The target was a pseudouridine synthase from Bacillota, or possibly one domain of it.

Target sequence: MRLQKYMAHSGAASRRKSEEYILEGRVKVNGEVITELGYKVDPMKDKVYLDGKRLKIIREHTYIALNKPIGVFSTASDEKGRKTVTDLIDLDTRLYPVGRLDADTTGLIILTDDGEVTNKITHPKYAIEKTYIATVEGRPDKNELDILRKGVKIGQEKFNGAKLRILKSFENDTIIETVISEGKNHQVKIMYEKIGHPVKKLKRISVGEIQLGDLEIGNYRFLSEDEIRYLKGLK

Starting minibinder sequence: QSRRENWTPEEEAAATRAALLMARLIADAGDQSEDALLDVIYLYQQIEDQESPEAKAVRAVLRRLYDTFDFDD

Co-folded model of the target and the binder:
């Protein structure tokens, strides 16, 4: 990468202004003053300084919440040409889905180009709570729900205890608010199947403090500064 | 927040995991744009110990992506 291009991507100045700084002898690479405009930097090896200040690449990241419709895949691309979450986003910036929702699951999915935020949301260490609205078959009783609240082992998988609140009961269906702190494959569906009450509909309504809110299905919004600050501050 | 004043091995590991995760996501998606490379370079440069096995793994992925890209059009 040309030195002036590296300096522009570090936020030091425009390319033209960076060339002026190079010619003025204000730029050091690996301790040596560089005045050559054709000089190339290797960002993985070289240390660039302007007036004694270390220059590193800077990035402004994009963060969106999408209300994922049914039948849309949670991948950045699909080799089979199926519709993905990225097909719903008309932005110049390449964004990557944070975590996954099954094709038949709806609701909140976050997309970003920020690897630190992606790691914090998806890594088990951070134990970020996800809230779902599950429509299940039949009417789970207290004892059945308490199995899921205590945590359950299914095959080789251990699932931590879930927070469950019945929102509405019908003759043949029950709507349950389901909070989990894990992201294991099909976890909510497997949990309800285990107690004999399969999920009919599943919608994710929050990821930590990030709420789906009034966001219409198939639409996206930018995260607020407070939402971004929340995600960056996760421990 | 006070990570630089109160550096821990756990904080370094988290930065390195983020860099590796993003490098793998970009590689798996086949996204070899300048912006994608700059995102991984940014994350790599946040790693304080660039000689750890994990940091070297990030650098290896990033080197392959970088060497196939022409920054000097």
């Amino acid at each position: 990468m040309r030195l002036q291009k590296y300096m522009a991507h570090s936020g030091a100045a425009s390319r033209r202004k960076s060339e002026e700084y190079i010619l003025e002898g204000r730029v050091k690479v690996n301790g040596e003053v560089i005045t050559e405009l054709g000089y190339k930097v290797d960002p993985m090896k070289d240390k660039v300084y302007l007036d004694g200040k270390r220059l590193k690449i800077i990035r402004e990241h994009t963060y969106i919440a999408l209300n994922k419709p049914i039948g849309v895949f949670s991948t950045a691309s699909d080799e089979k040409g199926r519709k993905t979450v990225t097909d719903l986003i008309d932005l110049d910036t390449r964004l990557y889905p944070v975590g996954r929702l099954d094709a038949d699951t709806t609701g909140l999915i976050i997309l970003t180009d920020d690897g630190e935020v992606t790691n914090k949301i998806t890594h088990p260490k951070y134990a970020i709570e996800k809230t779902y609205i599950a429509t299940v078959e039949g009417r789970p009783d207290k004892n059945e729900l308490d199995i899921l609240r205590k945590g359950v082992k299914i095959g080789q998988e251990k699932f931590n205890g879930a927070k469950l609140r019945i929102l509405k009961s019908f003759e043949n269906d029950t709507i349950i608010e389901t909070v989990i702190s894990e992201g294991k494959n099909h976890q909510v569906k497997i949990m309800y199947e285990k107690i004999g009450h399969p999920v009919k509909k599943l919608k994710r309504i929050s990821v930590g403090e990030i709420q789906l809110g009034d966001l219409e299905i198939g639409n996206y919004r930018f995260l607020s500064e407070d939402e971004i600050r929340y995600l960056k501050g996760l421990k | 927040q006070s990570r630089r004043e109160n550096w821990t091995p756990e904080e370094e590991a988290a930065a390195t995991r983020a860099a590796l995760l993003m490098a793998r996501l970009i590689a798996d998606a086949g996204d070899q744009s300048e912006d994608a490379l700059l995102d991984v370079i940014y994350l790599y440069q946040q790693i304080e110990d660039q000689e750890s096995p994990e940091a070297k793994a990030v650098r290896a992925v990033l080197r392959r992506l970088y060497d196939t890209f022409d920054f000097d059009d």

All structures and binding effects were predicted by a model rather than measured, so experiments might show otherwise.

The first mutant, Leu38Thr/Ile41Leu, gave a large predicted loss against the starting design. In the binder's second helix, Leu38 had rested against target His9, Ile57 and Arg59, and Ile41 against target Pro43 and Ile57. The mutant could not be placed reliably on the target. A smaller, polar threonine and a differently branched leucine may have spoiled the fit around Ile57, though their effects could not be separated. The starting design remained the running best.

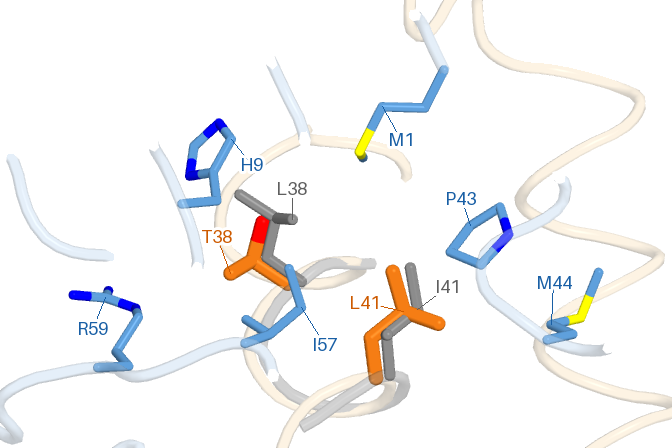
Leu38Thr/Ile41Leu is shown near target His9, Pro43, Ile57 and Arg59, with old side chains gray, new ones orange and target residues blue. Only one of the repeated predictions is pictured each time, with dashes for its possible hydrogen bonds; the text goes by what most predictions agree on, which may be fewer bonds.

With Leu21His/Leu38Ile, computed binding went down. Leu21, in the binder's first helix, had touched target Thr118 and Asn119, whereas histidine reached only Thr118. Binder Ile38 kept target His9 but lost Ile57 and Arg59, and the salt bridge from binder Asp35 to Arg59 disappeared. Isoleucine is as hydrophobic as leucine, so shape may have mattered at position 38, although His21 could also have been responsible.

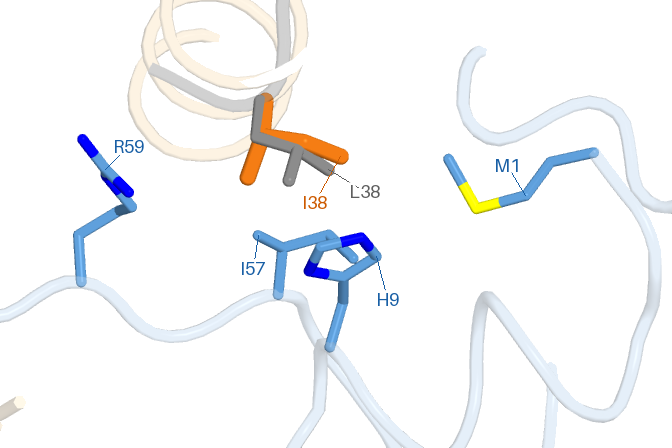
Leu38Ile is shown with target His9, Ile57 and Arg59.

Glu34Ala/Tyr66Phe was predicted to be harmful. Alanine gave up binder Glu34's salt bridge to target Lys5 and its hydrogen bond to His9. In the binder's third helix, Phe66 still lay against target Pro43 and Met44, but lacked the hydroxyl needed to bond to the backbone of Met1. Both substitutions removed polar interactions, which probably explained the decline.

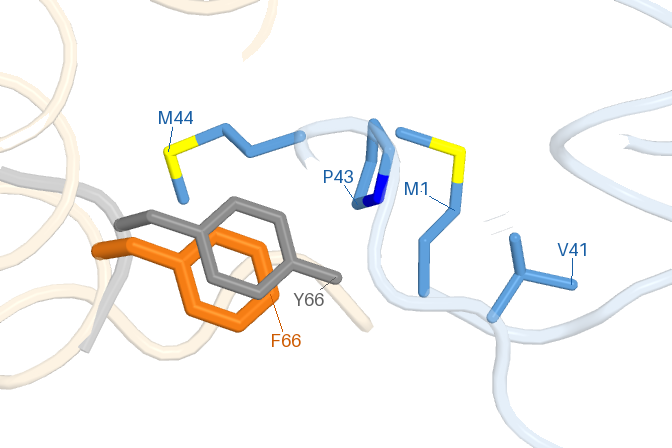
Tyr66Phe is shown beside target Met1, Pro43 and Met44.

Leu25Phe/Tyr44Arg was predicted to be severely damaging. Binder Leu25 had leaned on target Tyr96, and binder Tyr44 on target Met44. No dependable complex emerged for the mutant. Charged arginine may have been a poor replacement for a ring beside methionine, or phenylalanine may have crowded Tyr96.

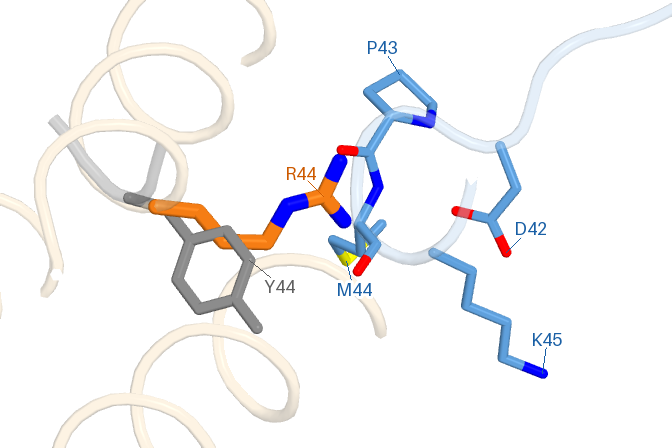
Tyr44Arg is superimposed on the earlier design's pose, near target Asp42, Met44 and Lys45.

Asp39Asn/Phe71Asp brought a predicted gain. Asp39, in the binder's second helix, had formed a salt bridge with target Arg59 but also sat near the negative Asp113. Neutral asparagine instead hydrogen-bonded to target His61 and the Asp113 backbone. In the binder's tail, Asp71 formed a salt bridge with target Lys5, replacing phenylalanine's contact with Met1 and its backbone hydrogen bond to Lys5. Better charge matching at either site may have outweighed losses elsewhere, including the salt bridge from binder Asp31 to target Arg94. This mutant became the running best, and both substitutions were carried forward.

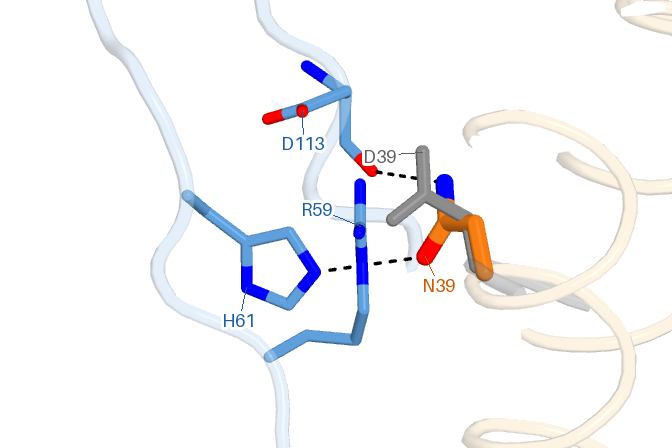
Asp39Asn is shown among target Arg59, His61 and Asp113.

Computed binding fell sharply with Arg63Phe/Asp72Trp. Arg63, in the binder's third helix, had paired with target Asp42 and lain against Met44, while Asp72 in the binder's tail had touched target Arg2. The mutant's position on the target was uncertain. Although phenylalanine removed a positive charge near target Lys45, it also sacrificed the salt bridge, and the bulky tryptophan may have been hard to accommodate.

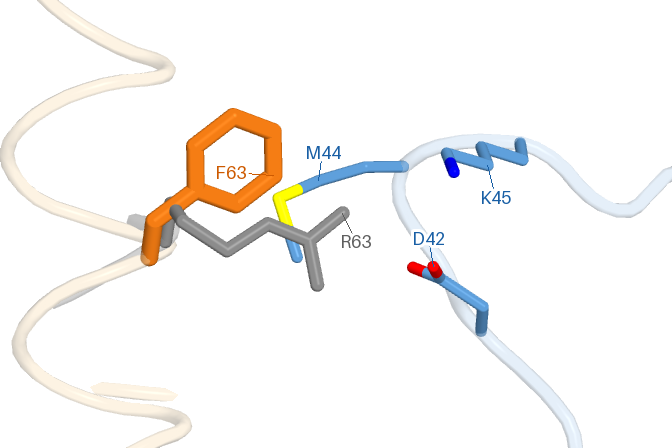
Arg63Phe is overlaid on the earlier design's pose, beside target Asp42, Met44 and Lys45.

Tyr42Asn/Gln45Trp produced a predicted loss. In the binder's second helix, Tyr42 had spanned target Ile57, Ile58, Arg59 and His61. Asparagine bonded to the Ile57 backbone but no longer reached Ile58 or His61. Binder Gln45 had hydrogen-bonded to target Tyr6 and the Ile57 backbone, whereas tryptophan bonded to the Pro43 backbone and lay against Met44, Lys45, Lys47 and Arg54. The new contacts apparently did not make up for the old.

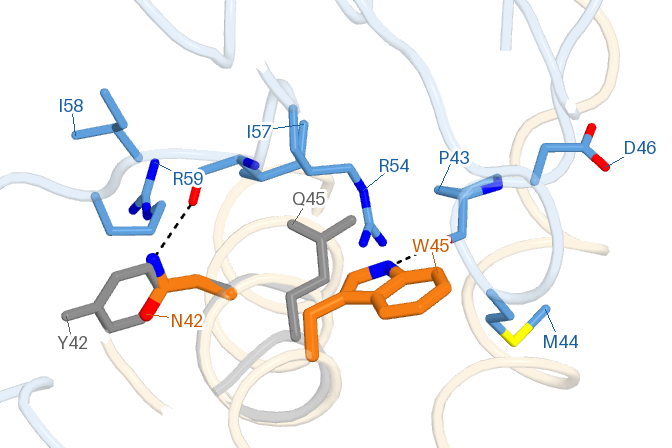
Tyr42Asn/Gln45Trp is shown with target Pro43, Met44, Arg54, Ile57 and Arg59.

A large predicted loss followed from Leu21His/Met22Asn. In the binder's first helix, His21 made no lasting contact where leucine had met target Thr118 and Asn119. Binder Met22 had stretched across target Tyr96, Asp113 and Gly115, but asparagine only grazed Gly115 and Thr118. Nearby, binder Arg17 and Ala18 also lost contacts, suggesting that polar residues on this hydrophobic face loosened the helix from the target.

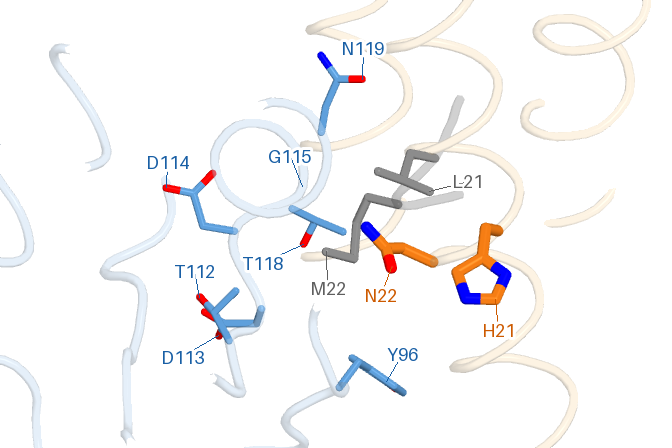
Leu21His/Met22Asn is shown near target Tyr96, Asp113, Gly115, Thr118 and Asn119.

Arg17Ser/Gln45Met was predicted to be very harmful. Binder Arg17 had touched target His123 and hydrogen-bonded to Tyr126, probably beyond serine's reach. Methionine resembles glutamine in size but lacks the amide suited to binder Gln45's hydrogen bonds with target Tyr6 and the Ile57 backbone. Without a trustworthy model of the mutant complex, both explanations remained inferences.

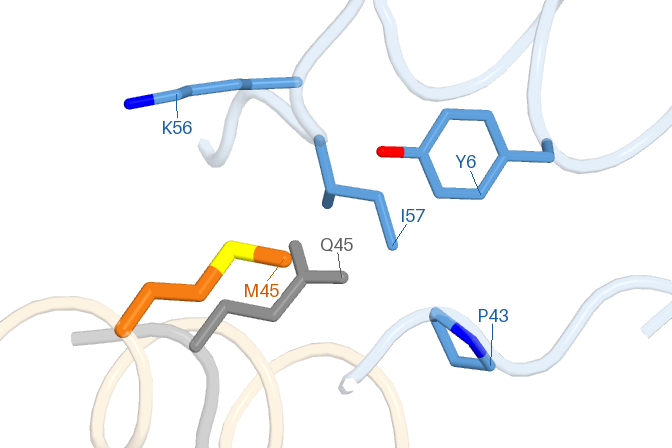
Gln45Met is shown beside target Tyr6, Lys56 and Ile57.

Asn39His/Gln45Asn sent computed binding far down. No convincing bound arrangement was found. At binder position 45, asparagine kept the amide on a shorter side chain, perhaps too short to bridge target Tyr6 and Ile57. At position 39, a histidine ring may not have reproduced asparagine's bonds to target His61 and the Asp113 backbone.

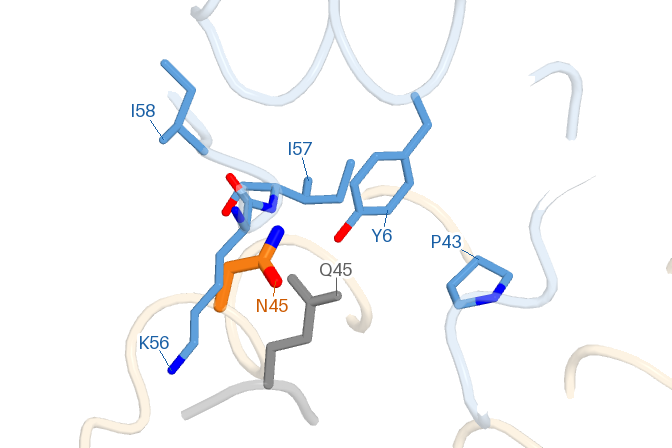
Gln45Asn is placed on the earlier design's pose, near target Tyr6, Lys56 and Ile57.

With Ala18Gly/Leu21Val, computed binding went up. Both side chains in the binder's first helix became smaller. Gly18 only brushed target Gly115 and Glu116, where alanine had made firm contact, and Val21 kept leucine's partners, target Thr118 and Asn119. Binder Ala14 now met target Glu116, binder Met22 reached target Asp114, and binder Asp31 regained its salt bridge to target Arg94, although binder Arg17 let go of target His123 and Tyr126. The slimmer face may have allowed the helix to settle differently. Both substitutions were kept in the new running best.

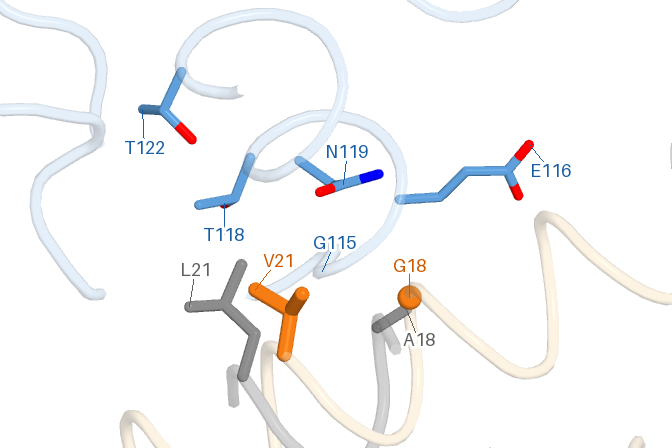
Ala18Gly/Leu21Val is shown opposite target Gly115, Glu116, Thr118 and Asn119.

Ala14Glu/Glu51Pro was predicted to be tolerated, with about the same result as the running best. Binder Glu14 replaced alanine's contact with target Glu116 by a nearby like charge, while loop position 51 had no steady partner before or after. Binder Asn39 lost its hydrogen bonds to target Arg59 and His61, perhaps offset by new contacts such as binder Ala29 against target Tyr96. Neither substitution was retained.

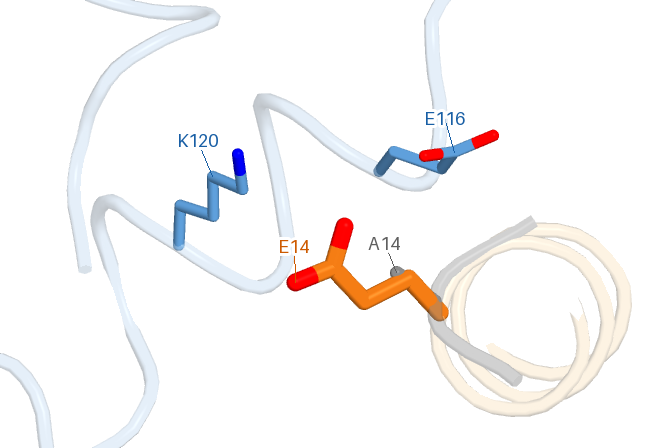
Ala14Glu is shown with target Glu116 and Lys120.

Arg3Pro/Ala14Glu left computed binding essentially unchanged. Neither arginine nor proline at binder loop position 3 engaged the target, and binder Glu14 again lay near target Glu116. The repeated result suggested that this repulsion cost little. The running best stayed as it was.

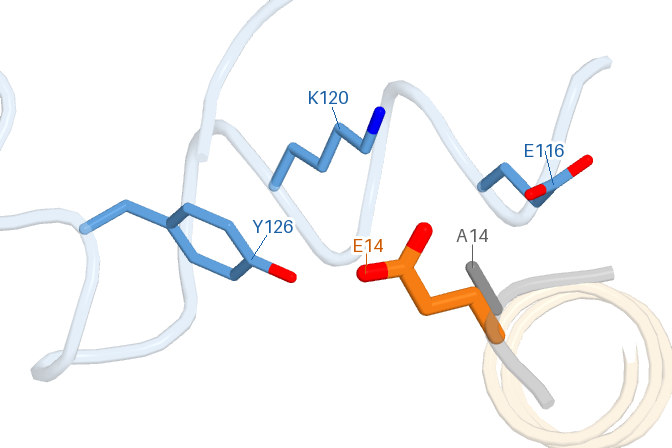
Ala14Glu is shown near target Glu116, Lys120 and Tyr126.

Leu25Met/Asp73Ser was predicted to be harmless, but offered no advantage and was not kept. Binder Met25 preserved the contact with target Tyr96 and added Thr118, consistent with one flexible hydrophobic residue standing in for another. At the binder's C-terminus, Asp73 had bonded through its backbone to target Arg15, whereas serine merely skimmed Lys5 and Arg15.

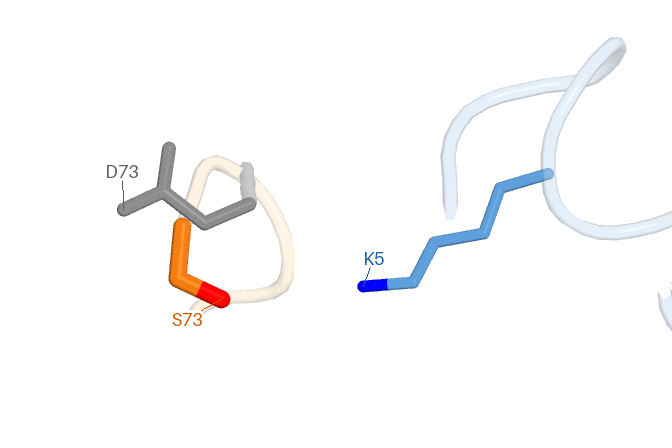
Asp73Ser is shown beside target Lys5.

Met22Tyr/Leu38Phe was predicted to be damaging. Binder Tyr22 retained target Tyr96 and Asp113 but lost Asp114 and Gly115. Binder Phe38 added target Met1, Lys5 and Arg59 to leucine's His9 and Ile57. However, binder Asp31 lost its salt bridge to target Arg94, and binder Asp35 its backbone hydrogen bond to target Arg59. The rings may have displaced their neighbors, so a wider reach at one position did not ensure a better design.

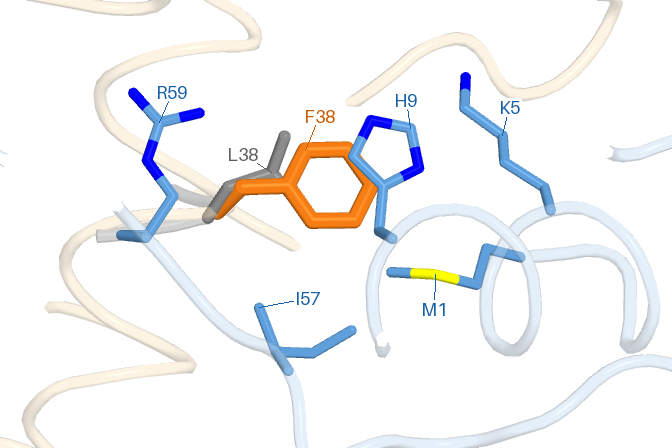
Leu38Phe is shown among target Met1, Lys5, His9, Ile57 and Arg59.

Asp31Tyr/Asp35Tyr caused a large predicted loss. Binder Asp31, in the loop after the first helix, had formed a salt bridge with target Arg94 and a hydrogen bond with Tyr96. Binder Asp35, early in the second helix, had paired with target Arg59 and bonded to the Arg94 backbone. Neither tyrosine found a stable partner, and binder Ala14 and Val21 lost their contacts too. Large neutral rings apparently could not replace small acids beside these arginines.

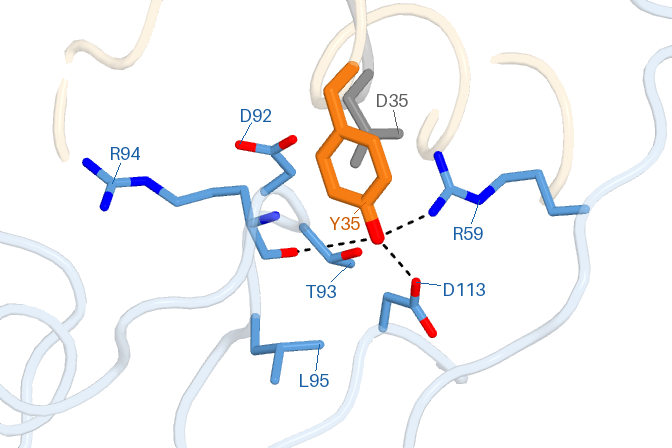
Asp35Tyr is shown with target Arg59, Thr93 and Arg94.

The best design overall carried Ala18Gly/Leu21Val/Asp39Asn/Phe71Asp. It showed a large predicted gain over the start, and its interface was modelled with confidence.

Final sequence: QSRRENWTPEEEAAATRGALVMARLIADAGDQSEDALLNVIYLYQQIEDQESPEAKAVRAVLRRLYDTFDDDD

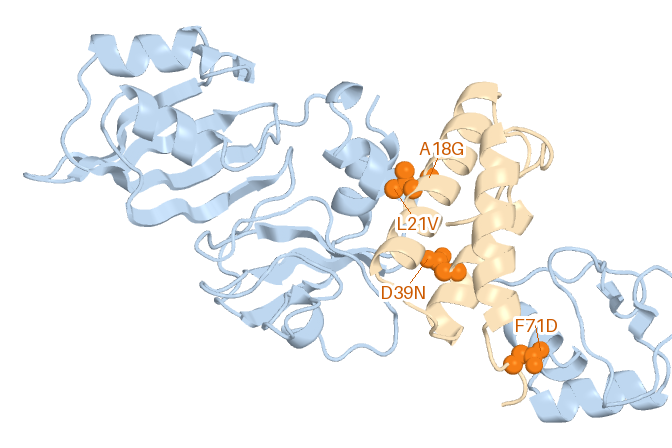
The final complex is shown with the target pale blue, the binder pale orange and side chains that differ from the start as orange spheres.

Because substitutions came in pairs, preferences at single positions remained inferences. Along the binder's second helix, the predictions favored Leu38, Ile41 and Tyr42 around target Ile57, neutral Asn39 beside target His61 and Asp113, and the full-length amide of Gln45 reaching target Tyr6. They also favored small acids at binder positions 31 and 35, facing target Arg94 and Arg59.

On the binder's first helix, the preferred face was compact and nonpolar: Gly18 together with Val21 near target residues 115 to 119, and Met22 with leucine or methionine at 25 against target Tyr96. Around target Met44, the predictions favored keeping binder Tyr44, Tyr66 and Arg63, the last paired with target Asp42. Binder Glu34 supplied an acid for target Lys5, while Asp71 made no steady contact in the final complex, leaving its contribution unclear.

The changes to avoid, as parts of mutants with predicted losses, were polar residues at binder positions 21 and 22, aromatic rings at 22, 25, 31, 35, 38 and 63, and replacements for Leu38 or Gln45, even apparently conservative ones.